Target, the NFACT RNA-binding domain-containing protein from bacteria: MHLSPDGYQVLVGENAEANDYLLTRVARPNDWWLHVRAGTGAHVIIRTNNQPERVPRRTLEFAAKLAAQNSADRHAHIVEVDYTLRKYVRKPKGAPSGFALYTHEKTLAVRPNAP

Starting minibinder, 94 residues: SENKKILKELLELFKDRFESEEEFEEAFNDFIEFYYSYGFVGDFDSEENPKKNVGGKEYNAVGYILLSYERAFKDNPKIKKKIKKLLERWEKLQ

In silico complex, binder last:
């Protein structure tokens, strides 16, 4: 559990089961959901209080950096992180724990190892 | 379409996770409808549908799903190898 520089609650899944729990039981439809592109890693949720448009870019970048740092790509120089609203994310039947499909995403490029 | 067939073959690798053929077909249709409910048009390889760049390569929805599944099964070499074959078949269609 983290607090962004702008005061938003940011939640990070610590394993595949936690990722499933965050997606299915914790995240609300208008929360931001973040995950590294085409990789394995943490699901990250920004609690938006139903006002996702108010979340500043600095908070999105903070959450995206957490997603990259908690991913298989954490040692790369630059990591692309997708983000979308929870309502556009779905766990398909039969998929492995922690797997999700999503649409309507936007992308941030972050440097997981930069200060 | 051939892209849709590849996607169904991907899901068939996990058919034993479904209790019946009806459940599997339902899951496949739900998988397809997820994309069309959120604005996908035509066939999966339609130029109007979004593509993603990963490592300098362009992936349509089927390619991206295959890549995502392949990476999700990094600890299961048998399934990973089968997904890689589907990904190679997808690449030949591009």
């Amino acid at each position: 559990m983290h607090l962004s520089p702008d005061g938003y609650q940011v939640l990070v899944g610590e394993n595949a089961e936690a990722n499933d729990y965050l997606l299915t039981r914790v995240a609300r439809p208008n929360d931001w959901w973040l995950h590294v592109r085409a990789g394995t890693g943490a699901h990250v949720i920004i609690r938006t209080n139903n006002q996702p448009e108010r979340v500043p870019r600095r908070t999105l970048e903070f959450a995206a950096k957490l997603a990259a740092q908690n991913s298989a790509d954490r040692h790369a120089h630059i990591v692309e992180v997708d983000y979308t609203l929870r309502k556009y994310v779905r766990k398909p039947k039969g998929a492995p724990s922690g797997f999700a499909l999503y649409t309507h995403e936007k992308t941030l490029a972050v440097r997981p190892n930069a200060p | 379409s051939e892209n849709k067939k590849i996607l169904k073959e991907l899901l068939e690798l996990f058919k034993d996770r479904f209790e019946s053929e009806e459940e599997f077909e339902e899951a496949f249709n739900d998988f397809i409808e997820f994309y069309y409910s959120y604005g996908f048009v035509g066939d999966f390889d339609s130029e109007e549908n979004p593509k993603k760049n990963v490592g300098g390569k362009e992936y349509n929805a089927v390619g991206y799903i295959l890549l995502s599944y392949e990476r999700a099964f990094k600890d299961n070499p048998k399934i990973k190898k089968k997904i890689k074959k589907l990904l190679e078949r997808w690449e030949k269609l591009q």

Every structure and binding outcome described here was predicted by computation, and none was measured.

## Variant 1: positions 27, 31 and 72

The variant with arginine in place of Ala27, histidine in place of Phe31 and glycine in place of Ala72 showed greatly reduced predicted binding relative to the starting design, the first incumbent. No reliable complex emerged. Phe31, in the binder's second helix, had lain against target Pro92 and Leu101, whereas both alanines had only grazed the target. Histidine may have been too polar for that patch, but its effect was not isolated.

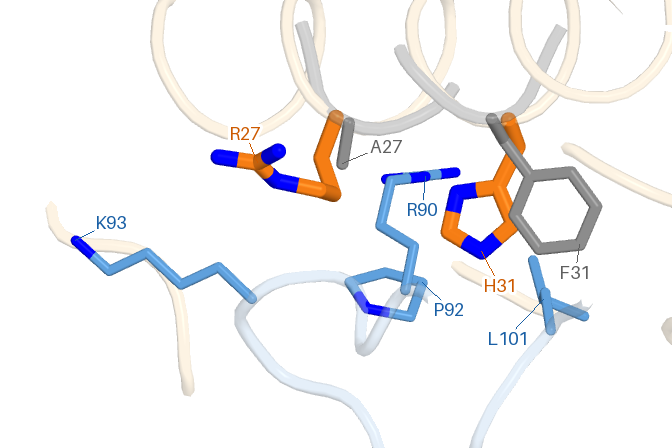
His31 and Arg27 near target Arg90, Pro92, Lys93 and Leu101, with old side chains gray, new ones orange and target residues blue. Here and below, any dashes link polar atoms that lie close in one sampled model; the text counts only contacts that most of the models share.

## Variant 2: positions 23, 71 and 72

Once serine was put in place of Glu23, leucine in place of Arg71 and arginine in place of Ala72, the modelled interaction was severely undermined. The binder had no dependable placement. Arg71, in its third helix, had hydrogen-bonded to the backbone of target Ala38, which a leucine side chain cannot do. Glu23 and Ala72 had made only glancing contacts, though either mutation could have contributed.

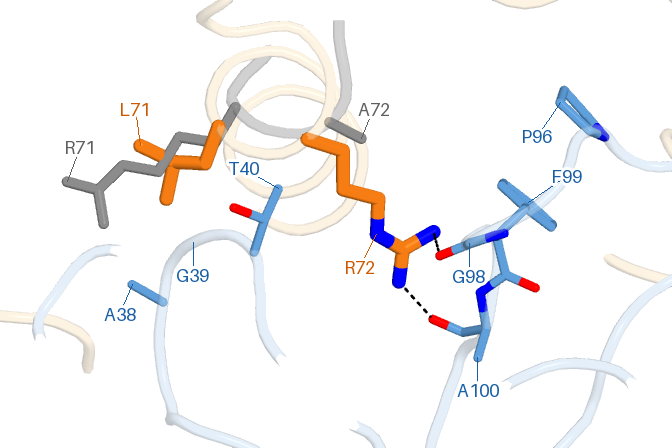
Arg72 and Leu71 beside target Ala38, Gly39, Thr40, Pro96 and Phe99.

## Variant 3: position 33

The mutant with tyrosine in place of Glu33 was classified as strongly affinity-reducing in the prediction. Its position on the target became uncertain. Glu33, in the second helix, had made no steady contact with the target, so the contacts did not explain the loss.

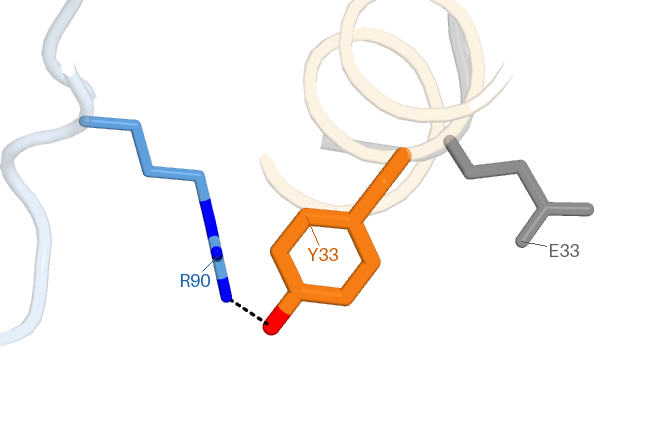
Tyrosine in place of Glu33, shown with target Arg90.

## Variant 4: positions 34, 68 and 73

With tryptophan in place of Phe34, arginine in place of Ser68 and tyrosine in place of Phe73, the binder was expected to bind much more tightly. This variant became the incumbent.

Trp34 kept the old ring's contacts with target Arg90, Leu101, Tyr102 and Thr103, exchanging Tyr88 for Val89. In the third helix, Ser68 had touched only target Phe99, whereas Arg68 also reached target Ala38 and hydrogen-bonded to the backbone of Ala100. Tyr73 rested on target Pro96 as before, and binder Phe18 lost contact with target Gly94. A broader ring and a long hydrogen-bond donor plausibly filled the interface better, but no single mutation could be credited.

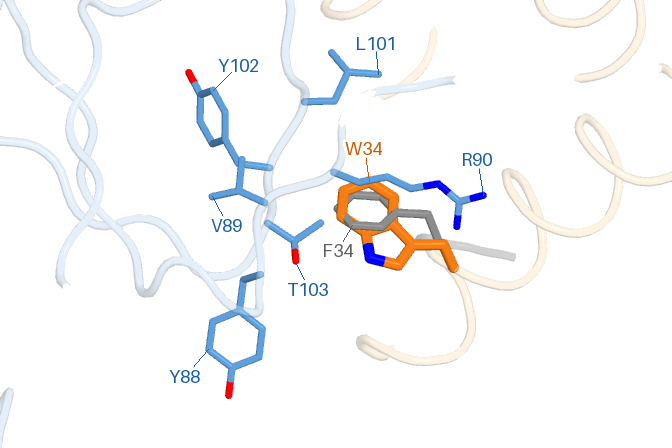
Tryptophan in place of Phe34, among target Tyr88, Val89, Arg90, Leu101, Tyr102 and Thr103.

## Variant 5: positions 31, 54 and 73

For lysine in place of Phe31, proline in place of Val54 and glutamate in place of Tyr73, the predicted outcome against the incumbent was a large loss. No credible binding arrangement was found. Charges had replaced the rings lying on target Pro92, Leu101 and Pro96. Proline, which lacks a backbone NH, might also have distorted the binder strand where Val54 had met target Arg37 and Ala38.

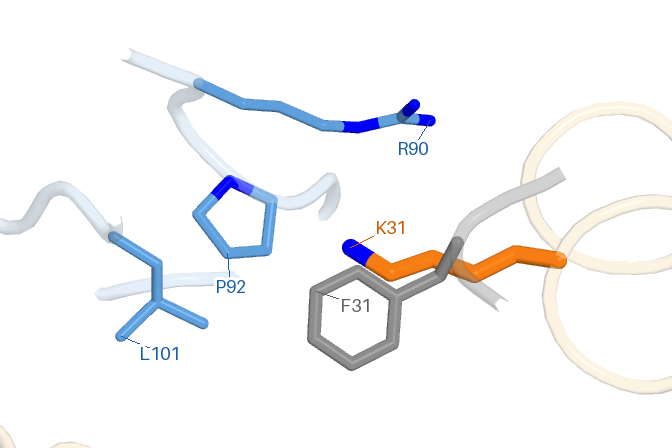
Lys31, laid onto the earlier design's pose, near target Arg90, Pro92 and Leu101.

## Variant 6: position 68

The variant with histidine in place of Arg68 showed sharply reduced predicted binding. The complex could not be modelled with confidence. Arginine had stretched between target Ala38 and Phe99 while bonding to the Ala100 backbone, and the shorter, stiffer histidine probably could not do both.

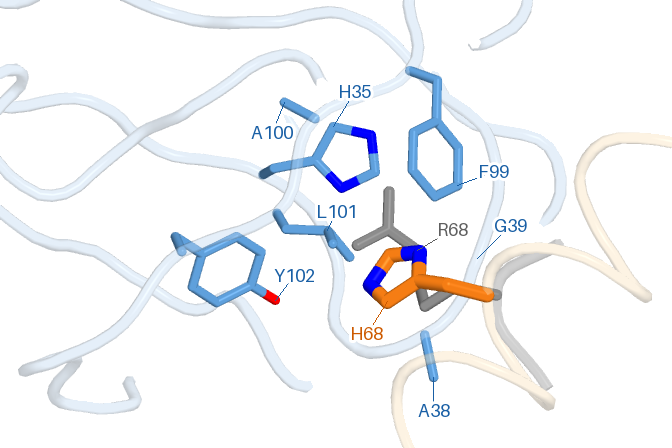
Histidine in place of Arg68, near target Ala38, Phe99 and Ala100.

## Variant 7: positions 18, 69 and 72

Once glutamate was put in place of Phe18, arginine in place of Tyr69 and serine in place of Ala72, the predicted interaction was badly weakened. No trustworthy placement remained. Phe18, in a binder loop, had leaned on target Lys93, while Tyr69 and Ala72 had both met target Phe99. Making these positions more polar together may have removed too much hydrophobic contact.

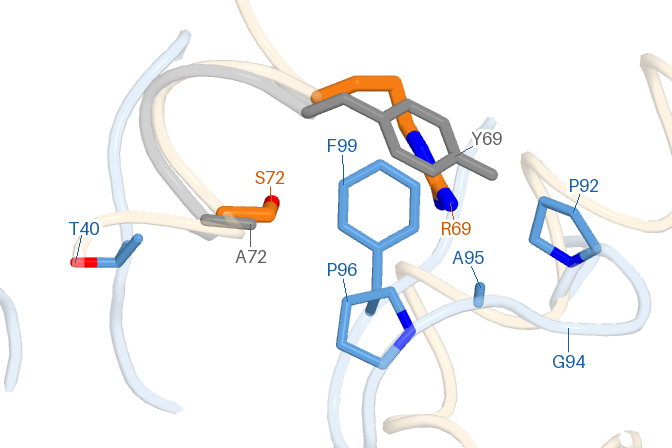
Arg69 and Ser72, laid onto the earlier design's pose, near target Ala95, Pro96 and Phe99.

## Variant 8: position 68

The mutant with tyrosine in place of Arg68 was predicted to be strongly affinity-reducing. It too lacked a reliable bound structure. Tyrosine offers an aromatic surface and a hydroxyl, but its rigid ring presumably could not follow arginine's path past target Phe99 to the Ala100 backbone.

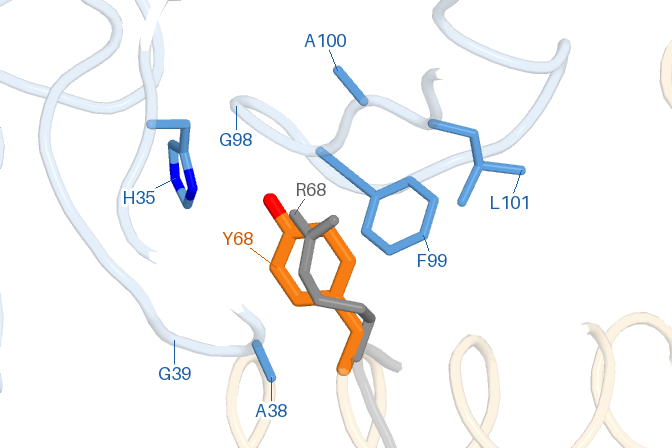
Tyrosine in place of Arg68, near target Ala38, Phe99, Ala100 and Leu101.

## Variant 9: position 31

With leucine in place of Phe31, the binder was expected to bind more tightly. This variant became the incumbent, retaining Trp34, Arg68 and Tyr73.

Whereas phenylalanine had pressed against target Pro92 and Leu101, leucine only brushed target Arg90 and Leu101, and binder Glu23 gained contact with target Lys93. The mutated residue therefore touched the target less. A smaller side chain that was still nonpolar may have let the second helix settle more favorably.

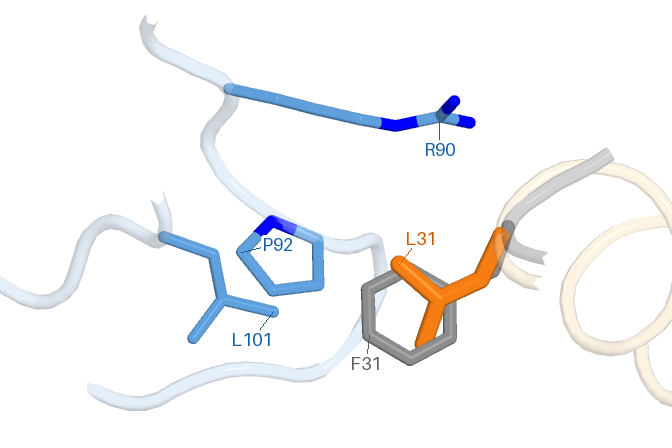
Leucine in place of Phe31, beside target Arg90, Pro92 and Leu101.

## Variant 10: position 23

The computed outcome for threonine in place of Glu23 was a large loss against the new incumbent. Glu23, in the second helix, had formed a salt bridge with target Lys93, which the short, neutral threonine scarcely reached. Binder Asn53 and Tyr64 also lost contacts with target Arg37, as did binder Tyr35 with target Thr103. The charge pair thus seemed to help position the whole binder.

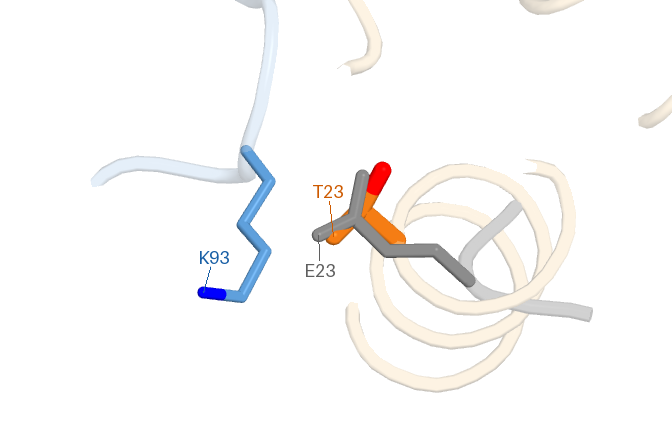
Threonine in place of Glu23, beside target Lys93.

## Variant 11: position 52

The variant with tyrosine in place of Lys52 showed reduced predicted binding. From the binder's first strand, Lys52 had formed salt bridges with target Asp82 and Glu105 and a hydrogen bond with target Tyr102. Tyrosine made only faint contact with the latter two. Those lost interactions apparently outweighed any relief from removing a positive charge near target Arg37.

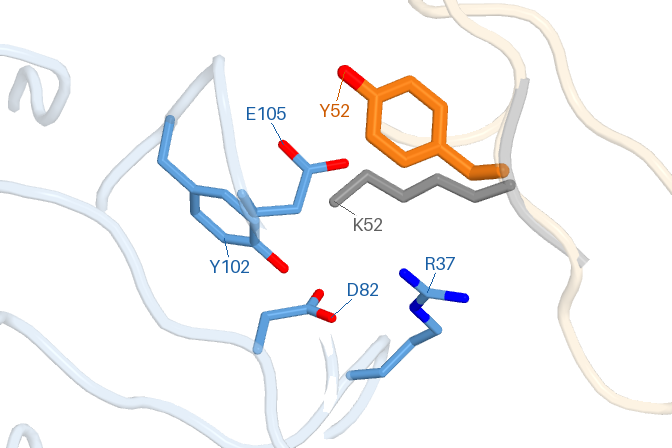
Tyrosine in place of Lys52, near target Arg37, Asp82, Tyr102 and Glu105.

## Variant 12: position 30

Once threonine was put in place of Asp30, the modelled interaction was greatly undermined. The backbone of Asp30 had hydrogen-bonded to target Arg90; Thr30 instead lay against target Pro92. Binder Leu31 also reached that proline, and Trp34 gained a bond to the target Tyr102 backbone. However, Trp34 left target Arg90, and target Lys93 lost its contact with binder Phe18 and its salt bridge with Glu23. The branched threonine may have shifted the second helix.

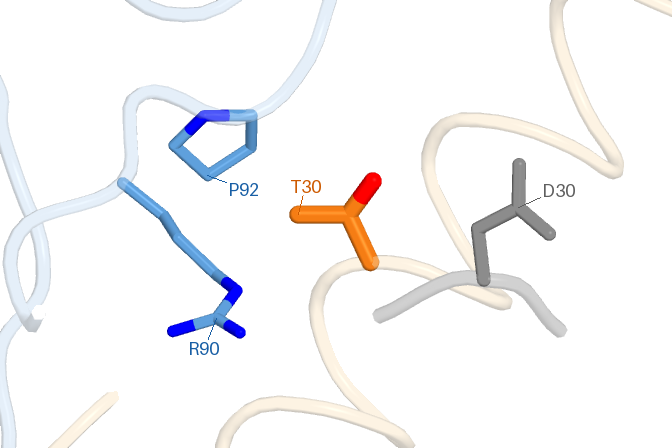
Threonine in place of Asp30, beside target Arg90 and Pro92.

## Variant 13: positions 65, 68 and 71

The mutant with phenylalanine in place of Ile65 and isoleucine in place of both Arg68 and Arg71 was computed to be strongly affinity-reducing. Phe65 kept the contact with target Leu101, Ile68 met target Phe99 and Leu101, and Ile71 met target Ala38 and Gly39. Binder Asp30 gained a salt bridge with target Arg90, while Tyr64 lost contact with target Arg37. The arginines' bonds to the target backbone were gone, and nonpolar contact apparently could not compensate.

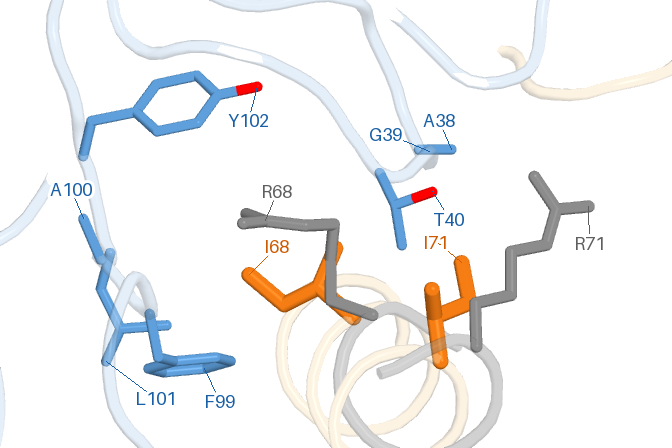
Ile68 and Ile71 near target Ala38, Gly39, Phe99, Ala100 and Leu101.

## Variant 14: positions 14, 38 and 71

With leucine in place of Phe14, tryptophan in place of Tyr38 and phenylalanine in place of Arg71, the binder was expected to bind far less tightly. Leu14 lost a marginal contact with target Gly94. Trp38 gave up tyrosine's seat on target Tyr88 and His104, merely skimming Tyr102 and Thr103. Phe71 covered target Ala38 and Gly39 without arginine's hydrogen bond. Despite new contacts from binder Glu26 and Leu31, Arg17, Phe18 and Glu23 lost interactions with target Lys93 or Gly94, suggesting a shifted fit.

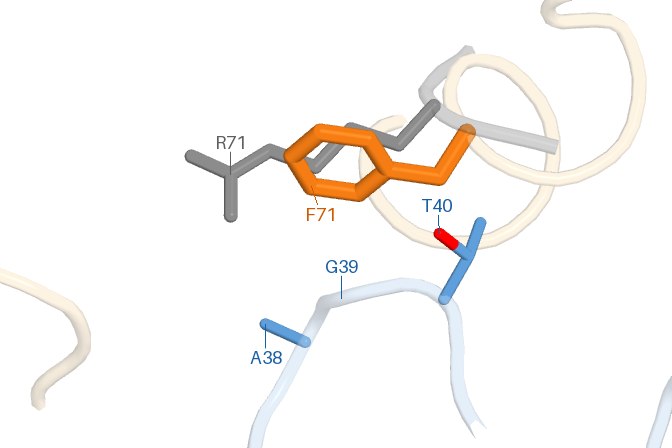
Phenylalanine in place of Arg71, beside target Ala38, Gly39 and Thr40.

## Variant 15: positions 34, 52 and 64

For lysine in place of Trp34, asparagine in place of Lys52 and lysine in place of Tyr64, the predicted outcome was a heavy loss. No convincing complex formed. Trp34's broad contact and Lys52's charge were removed along with Tyr64, which had hydrogen-bonded to target Tyr102 and the Ala38 backbone. Any of these losses might have sufficed.

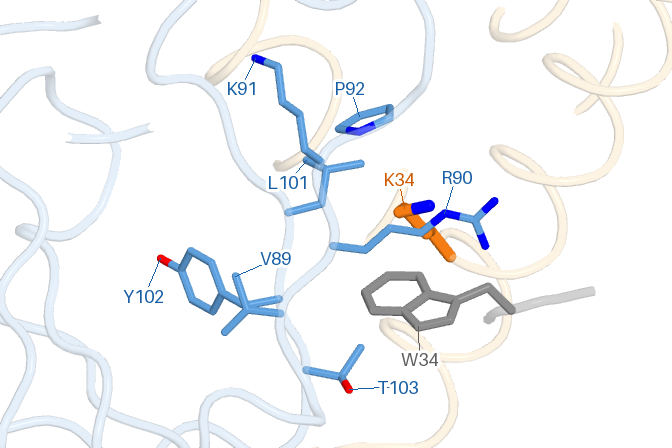
Lys34, laid onto the earlier design's pose, near target Arg90, Leu101, Tyr102 and Thr103.

## Variant 16: position 68

The variant with isoleucine in place of Arg68 showed greatly reduced predicted binding. The binder's placement was uncertain. This isolated one mutation from variant 13 and showed that it was damaging alone, probably because isoleucine could not bond to the backbone of target Ala100.

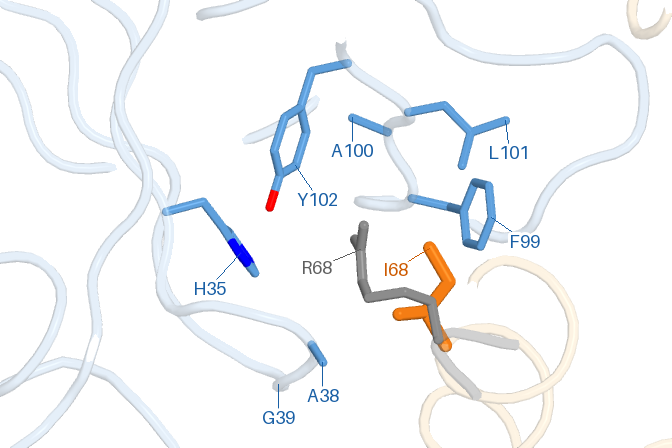
Isoleucine in place of Arg68, near target Ala38, Phe99, Ala100 and Leu101.

## Variant 17: positions 34, 52 and 68

Once phenylalanine was put in place of Trp34 and valine in place of both Lys52 and Arg68, the computed interaction was severely weakened. No dependable structure resulted. Phenylalanine had occupied position 34 in the starting complex, so the likelier causes were the valines, which could supply neither Lys52's salt bridges nor Arg68's hydrogen bond.

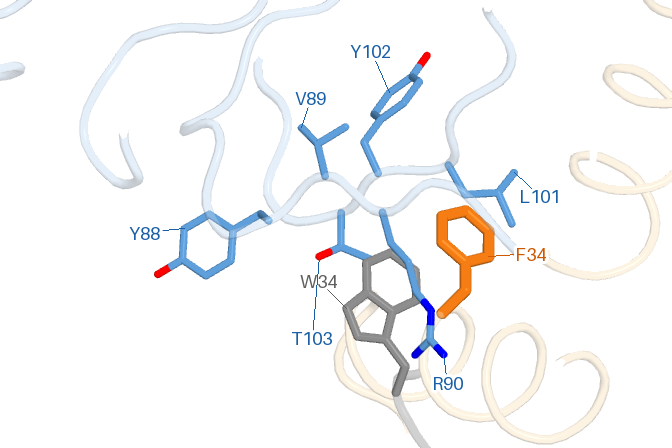
Phe34, laid onto the earlier design's pose, near target Tyr88, Arg90, Leu101 and Tyr102.

## Variant 18: position 73

The mutant with serine in place of Tyr73 was classified as roughly affinity-neutral in the prediction. The incumbent was retained. Serine lost the ring's contact with target Pro96, and binder Tyr64 left target Arg37, but binder Arg17 and Tyr69 gained contacts with target Ala95. The ring appeared dispensable, perhaps because these changes balanced.

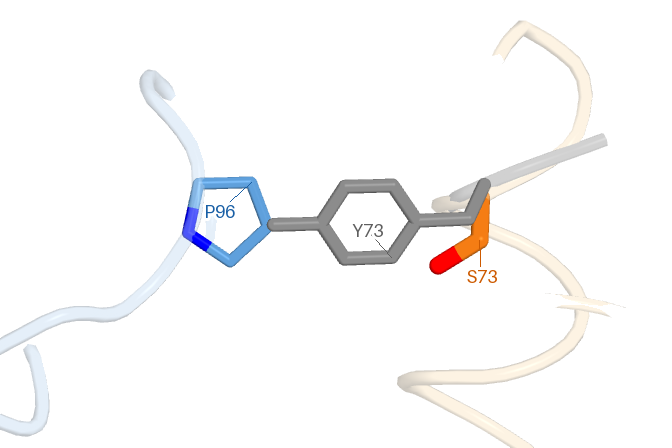
Serine in place of Tyr73, beside target Pro96.

## Variant 19: position 52

With valine in place of Lys52, the binder was expected to bind much less tightly. Valine touched target Arg37 but lost the interactions with Asp82, Glu105 and Tyr102. Binder Tyr64 also lost its contact with target Arg37 and its bond to the Ala38 backbone, and binder Tyr35 left target Thr103. As with tyrosine, the missing charge was the likely cause.

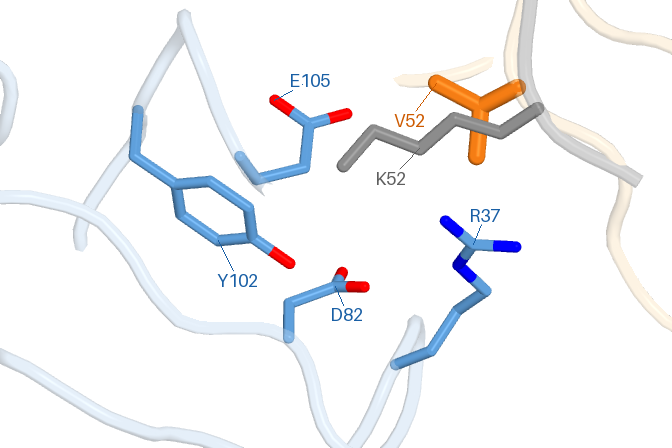
Valine in place of Lys52, near target Arg37, Asp82, Tyr102 and Glu105.

## What the predictions favored

The best design was variant 9, carrying Leu31, Trp34, Arg68 and Tyr73. Its interface was modelled with confidence, and its predicted binding was far better than that of the starting design.

Final sequence: SENKKILKELLELFKDRFESEEEFEEAFNDLIEWYYSYGFVGDFDSEENPKKNVGGKEYNAVGYILLRYERAYKDNPKIKKKIKKLLERWEKLQ

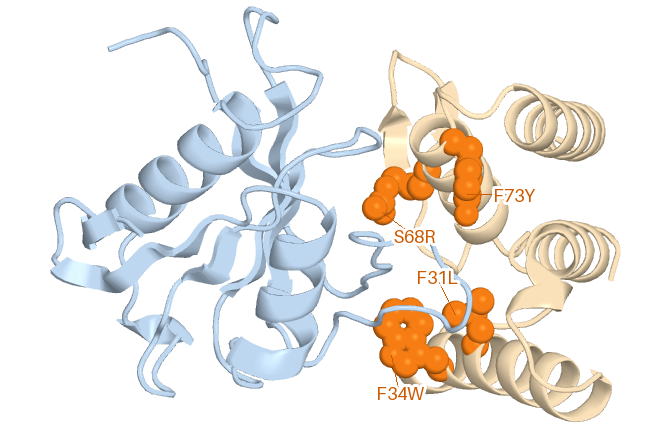
The whole final complex, with the target pale blue, the binder pale orange and side chains that differ from the start as orange spheres.

The predictions favored charged side chains that reached specific partners. Single mutations gave the clearest support to binder Lys52, paired with target Asp82 and Glu105; Glu23, paired with target Lys93; and Arg68, bonded to the backbone of target Ala100. Binder Tyr64 and Arg71 also bonded to the target backbone, at Ala38, although neither was mutated alone.

Around these polar anchors, the favored design placed a large aromatic ring at binder position 34, against target Arg90 and Leu101 to Thr103, and tyrosines at 38 and 69, against target Tyr88 and Phe99 respectively. Position 31 did better with leucine than with phenylalanine, while position 73 tolerated serine.

The predictions argued against rings or branched nonpolar residues at binder positions 52 and 68, threonine at 23 or 30, and tyrosine at 33. Above all, they disfavored trading a salt bridge or a hydrogen bond to the target backbone for hydrophobic contact alone.